# Substitutions in a nanobody against a Lactobacillus HicB-like antitoxin

The target is a HicB-like antitoxin domain-containing protein from Lactobacillus.

Target sequence: MVFVVYPAILDDSENEKEYYTVTFPDVTGAITDGNGEGEAMARGSEILGAFLYDLPKDQLPVPTDIEVVRRNNPDKLVVPIFADLEKARRETKPATVKKIRRYLVIWLIKLKKLELIFLKL

Starting nanobody, numbered sequentially along the chain: QVQLVESGGGLVQAGGSLKVSCAASGRTLDDFSVAWFRQAPGKEREFVSGINQLDHTRYADSVKGRFTISRDNTKNTVSLQMDSLKPEDTAVYYCAASEELIPRPRYPEEYDYWGQGTQVTVSS

Backbone model:
Amino acid sequence: MVFVVYPAILDDSENEKEYYTVTFPDVTGAITDGNGEGEAMARGSEILGAFLYDLPKDQLPVPTDIEVVRRNNPDKLVVPIFADLEKARRETKPATVKKIRRYLVIWLIKLKKLELIFLKL
Amino acid sequence: QVQLVESGGGLVQAGGSLKVSCAASGRTLDDFSVAWFRQAPGKEREFVSGINQLDHTRYADSVKGRFTISRDNTKNTVSLQMDSLKPEDTAVYYCAASEELIPRPRYPEEYDYWGQGTQVTVSS
């Protein structure tokens, strides 16, 4: 079994109360949402698995200390979210992987364009 | 590059049901986060429900438990089943699509493609 744990930021500041946007400081582009902590954490675990299941162990991102993430996000709910990567490998459909990879490409292109606009010198 | 056409609107009595559908051409809706927005006369456009590329659904509090969003990739449609309709559900219902995985409902500009809307009227 391969279990990983990453700190997640649950931020409802732009949503209804307790409707969370879920991000992972250590897993760039892994974003989801959920109504209440339970749905948010369940969808967070799913997105972690889908992003990481095909990485070798030595290429997995190193988790940031959760207390560092809490200190940097004092007005947000910060929780550990785990994923079972062996389960994710069995259960993540090829079509889902393709959609996530396409989303990542689009998202990285947008970030690169923003970086170029922002960056001087 | 994706055109959206809503259908299924109409007049229904309070407590009734109606299904609105959004048909797409040009590209598959499987590549988009799709949402329903609505706008009543004199009101701002508001989010109703969405379904993203991973089939994660979201509902506004006012419709939760009454409305069900679904995607049919074989027909290239997204539908909103509306049950237990109330007069306050009366509005033009718009289909919208975004390439973002989780577009924010408070920012309709995050949706790049819009249909023309279909009228839903709920009588007392």

All structures and binding outcomes here are computed predictions, not measurements.

## L54R

The binder's Leu54, in CDR2, rests against the target's Ile100. When L54R is modeled, the complex is destabilized, so the starting sequence remains the working design.

Arg54 hydrogen-bonds to the backbone of target Ile31. Nearby, the binder's Asn52 and His56 gain contacts, but His56 loses its hydrogen bonds to target Thr32 and Glu46, and binder Thr57 loses its bond to target Arg43. Trading a hydrophobic contact for a long, charged side chain seems to unsettle the loop.

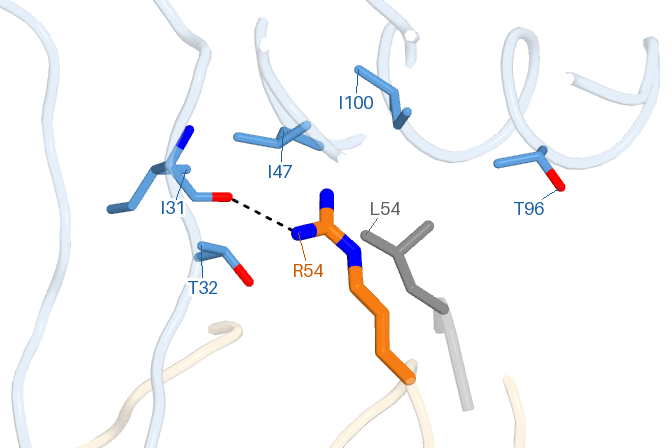
L54R near target Ile31, Thr96 and Ile100, with the old side chain gray, the new one orange and target residues blue. Each close-up shows one of several predicted models, with close polar atoms joined by dashes; a bond that most other predictions lack is treated as absent in the text.

## I102V

Ile102, in the binder's CDR3, lies across target Ile31, Thr32 and Asp33. I102V renders the binder more potent in the prediction, and this mutant becomes the working design.

Valine touches the same three residues, so the contacts alone don't explain the gain. It may simply fit more comfortably, being one carbon smaller and still beta-branched.

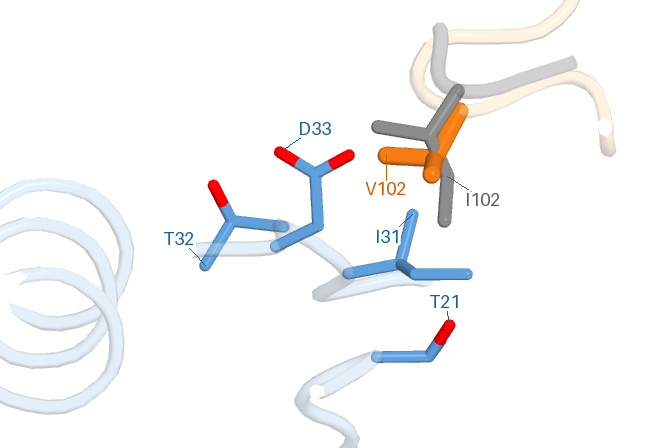
I102V beside target Ile31, Thr32 and Asp33.

## H56W

The binder's His56, in CDR2, hydrogen-bonds to target Thr32 and Glu46 and leans on Arg43. According to the structural model, H56W sharply decreases binding, and it is dropped.

The mutant cannot be placed reliably on the target. Tryptophan is much bulkier and has only one ring nitrogen, so it probably cannot bridge the target's strand and helix as histidine does.

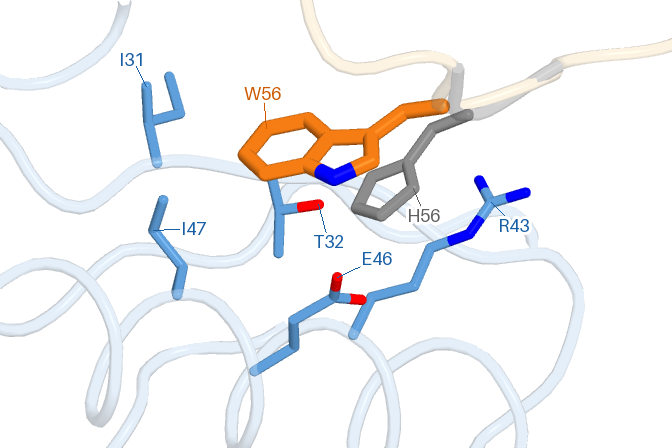
H56W among target Thr32, Arg43 and Glu46.

## V102L

The working design's Val102 contacts target Ile31, Thr32 and Asp33. As a result of V102L, predicted affinity falls steeply, so valine stays.

Leucine still reaches all three. Since its isomer isoleucine is tolerated, shape is a likelier cause than size: leucine branches one carbon farther from the backbone.

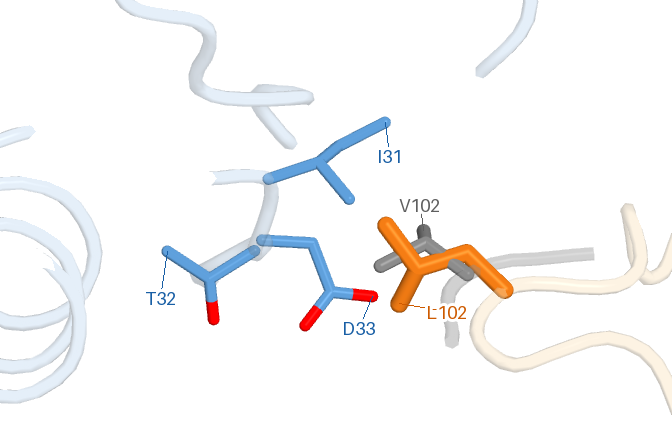
V102L against target Ile31, Thr32 and Asp33.

## P105L

Pro105, in the binder's CDR3, makes no consistent contact with the target. When P105L is modeled, the complex is strongly destabilized, and proline is retained.

No dependable binding arrangement emerges. Proline's rigidity may shape the loop so that the binder's Arg104, Arg106 and Tyr107 can all meet target Glu14.

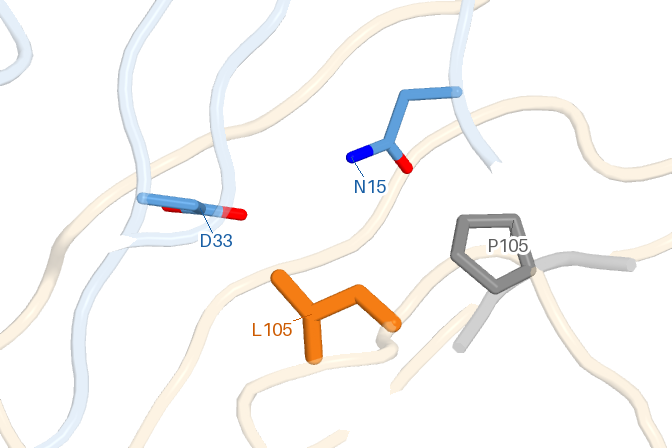
P105L overlaid on the working design's pose, near target Asn15 and Asp33.

## V102A

The binder's Val102 still covers target Ile31 through Asp33. V102A renders the binder far less potent in the model and is set aside.

Alanine keeps the contacts with Ile31 and Thr32 but loses Asp33. A lone methyl group apparently covers too little of this surface.

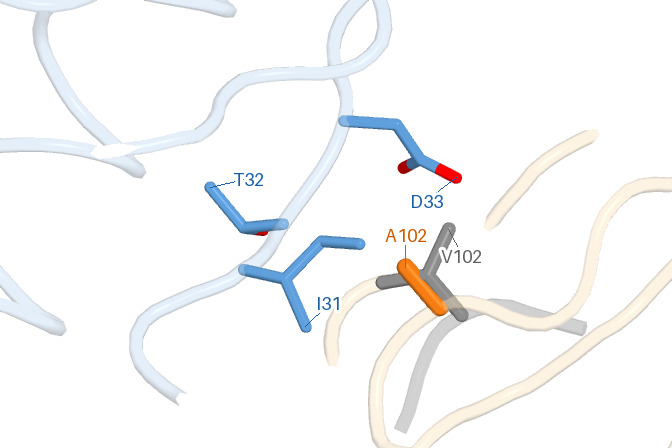
V102A next to target Ile31, Thr32 and Asp33.

## E100P

Glu100, in the binder's CDR3, forms a salt bridge with Lys110 on a target helix. According to the structural model, E100P greatly decreases binding, and the working design is unchanged.

The mutant's position on the target is uncertain. Besides removing the charge, proline restricts the backbone and eliminates its amide hydrogen, which could distort the loop just ahead of binder Leu101 and Val102.

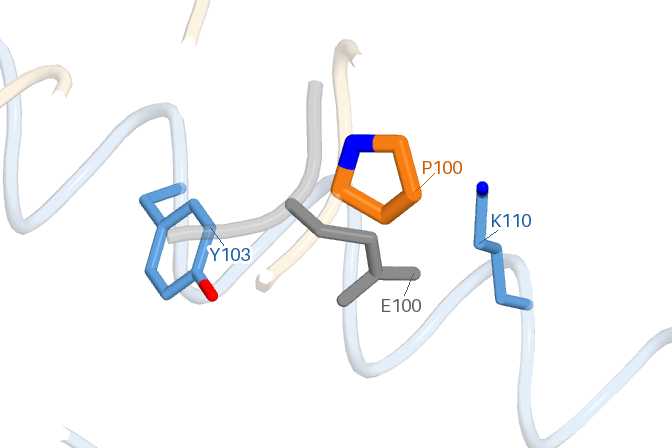
E100P with target Tyr103 and Lys110.

## E100Y

The same binder glutamate, still paired with target Lys110, now becomes tyrosine. As a result of E100Y, predicted affinity increases, and the working design now carries both I102V and E100Y.

Tyr100 lies against Lys110, while the binder's Asp112 takes over the salt bridge. Elsewhere, binder Leu54 gains contact with target Thr96, and binder Arg58 loses its salt bridge to target Asp33. An aromatic ring suits lysine's long hydrocarbon stem, so the interface may gain packing while keeping an ion pair. This also suggests that proline's problem is its backbone more than the missing charge.

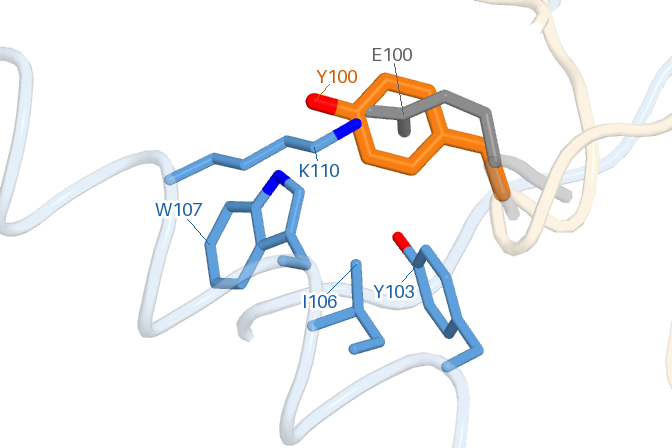
E100Y alongside target Tyr103, Ile106, Trp107 and Lys110.

## L54D

The binder's Leu54 now sits against target Thr96. When L54D is modeled, the complex is severely destabilized, so leucine stays.

The model finds no trustworthy placement for this mutant. With both a positive and a negative replacement faring worse, the site probably favors a nonpolar side chain. Aspartate may also be repelled by the target's nearby Glu46.

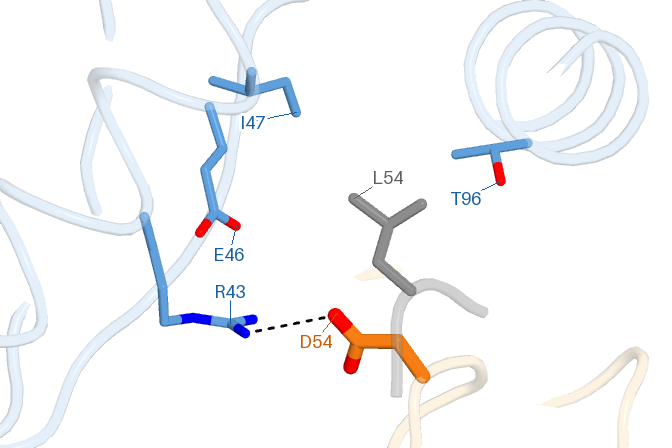
L54D near target Arg43, Glu46, Ile47 and Thr96.

## E99R

Glu99, in the binder's CDR3, nestles against target Ile106. E99R renders the binder less potent in the prediction and is not kept.

Arg99 only grazes Ile106, and the binder's Gln53 and Leu54 lose their packing against target Lys99 and Thr96. A like-charge encounter between binder Asp61 and target Glu16 also disappears, evidently without compensating. Arginine is probably a poor match for a helix already carrying Lys99, Arg102 and Lys110.

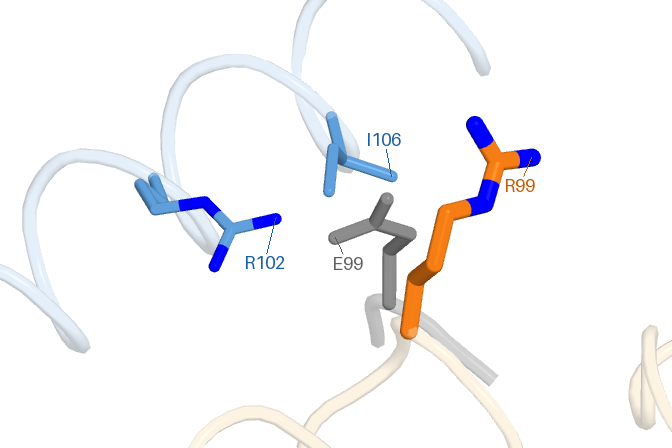
E99R facing target Arg102 and Ile106.

## V102G

Here the binder's Val102, which spans target Ile31, Thr32 and Asp33, gives up its side chain entirely. According to the structural model, V102G drastically decreases binding, and valine is kept.

No well-defined complex is predicted. Glycine likely removes the packing and loosens the loop. Taken together, the substitutions here point to a need for a compact, beta-branched residue.

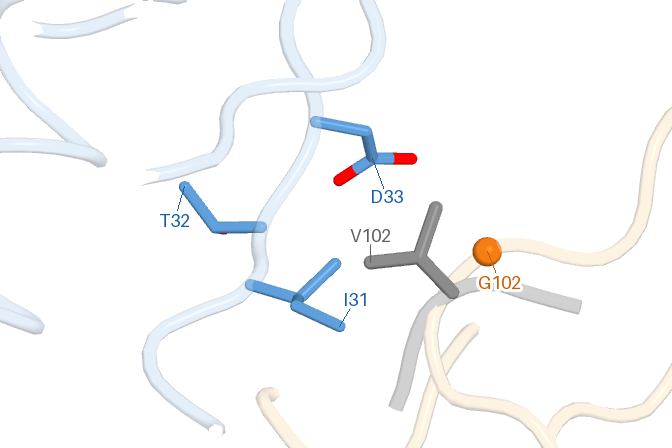
V102G opposite target Ile31, Thr32 and Asp33.

## R58E

Arg58, in the binder's CDR2, hydrogen-bonds to target Asn15, forms a salt bridge with Glu16 and rests on Tyr19. As a result of R58E, predicted affinity drops sharply, and the mutant is discarded.

It settles into no reliable position. The charge reversal would put a carboxylate near target Glu16 and Asp33, plausibly turning attraction into repulsion.

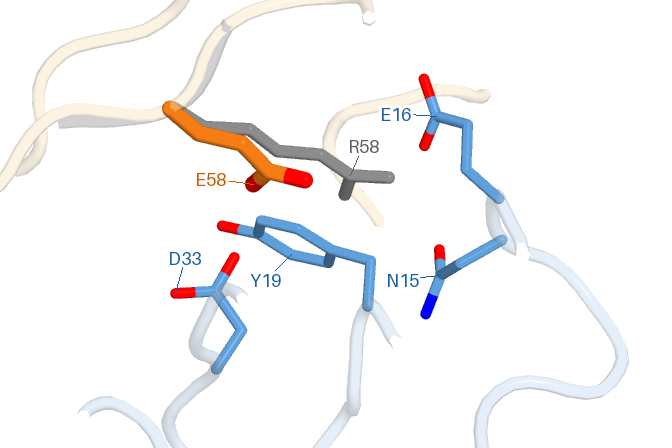
R58E overlaid on the working design's pose, with target Asn15, Glu16, Tyr19 and Asp33.

## H56Q

The binder's His56 still links target Thr32 and Glu46 while touching Arg43. When H56Q is modeled, the complex is greatly destabilized, so histidine remains.

The binding geometry is unresolved. Glutamine can hydrogen-bond and is close to histidine in size, so bulk cannot explain both substitutions tried here. The site appears to need the small, rigid ring and the spacing of its two nitrogens.

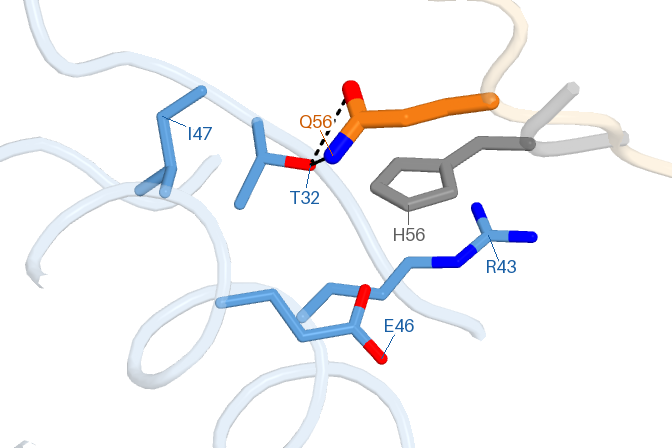
H56Q amid target Thr32, Arg43, Glu46 and Ile47.

## D30T

Asp30, in the binder's CDR1, makes a salt bridge with target Lys99. D30T renders the binder less potent in the model, and aspartate is retained.

Thr30 hardly reaches Lys99, and binder Leu54 loses contact with target Thr96. Binder Arg58 regains its salt bridge to target Asp33, and binder Arg106 hydrogen-bonds to the backbone of target Asn15. The lost ion pair at the basic helix presumably outweighs these gains.

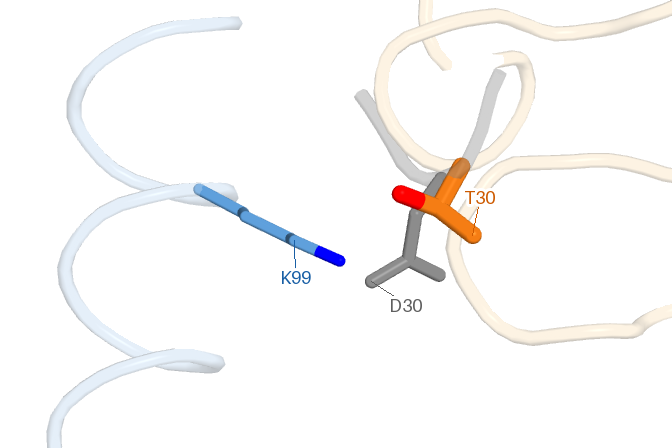
D30T near target Lys99.

## L101P

Leu101, in the binder's CDR3, contacts target Ile31 and Tyr103. According to the structural model, L101P strongly decreases binding, and it is not adopted.

The binder shifts, leaving Pro101 against target Tyr103 and Trp107 and away from Ile31. Binder Tyr100 and Arg104 gain some packing, but Arg106 loses its hydrogen bond to the backbone of target Glu14, and binder Asp112 parts from target Lys110. Proline is probably too short and constrained to span leucine's two hydrophobic partners.

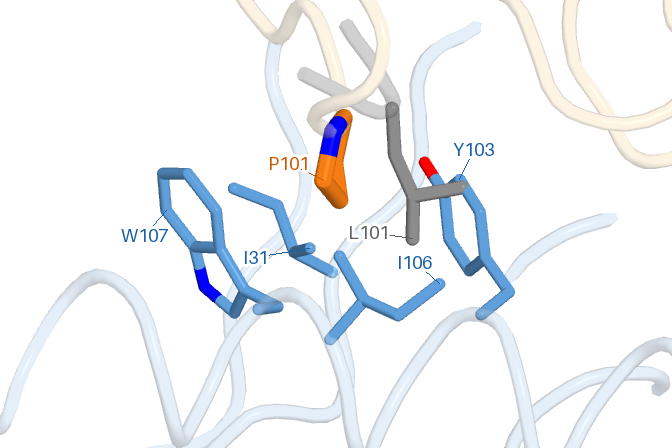
L101P with target Ile31, Tyr103, Ile106 and Trp107, the previous binder overlaid on the mutant's pose.

## The final design

The best design overall carries I102V and E100Y. It is predicted to bind far better than the starting nanobody, with a confidently modeled interface.

Final sequence: QVQLVESGGGLVQAGGSLKVSCAASGRTLDDFSVAWFRQAPGKEREFVSGINQLDHTRYADSVKGRFTISRDNTKNTVSLQMDSLKPEDTAVYYCAASEYLVPRPRYPEEYDYWGQGTQVTVSS

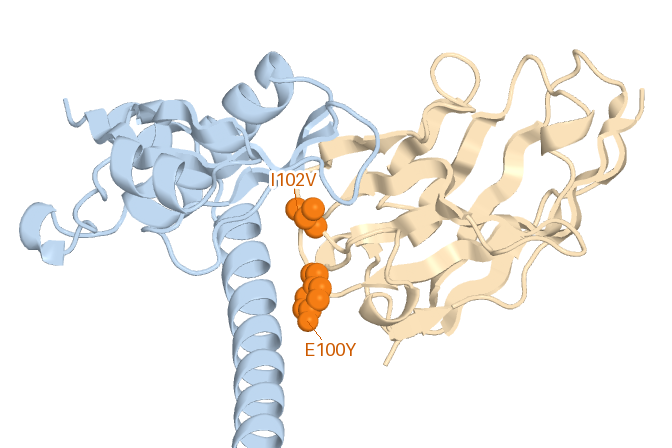
The final complex, with the target pale blue, the binder pale orange and the substituted side chains as orange spheres.

## What this target wants from a binder

The predictions favor a close-fitting hydrophobic center in the binder's CDR3: leucine at 101 between target Ile31 and Tyr103, and a small beta-branched residue at 102, best valine, over target Ile31 through Asp33. Tyrosine at binder position 100 suits target Lys110, with binder Asp112 supplying the countercharge. In CDR2, they favor nonpolar Leu54 and the double hydrogen bond of His56.

Around this center, the models prefer complementary charges. The binder's Asp30, Asp31 and Glu99 face the target's basic helix, while its Arg58 and Arg104 meet the acidic loop bearing Glu14 and Glu16. Of these, only positions 30, 58 and 99 are tested directly.

The predictions disfavor charge at binder position 54, charge reversal at 58 or 99, loss of the acid at 30, replacement of His56, and leucine, alanine or glycine at 102. They also argue against putting proline at 100 or 101, or removing it from 105, where it seems to matter without steadily touching the target.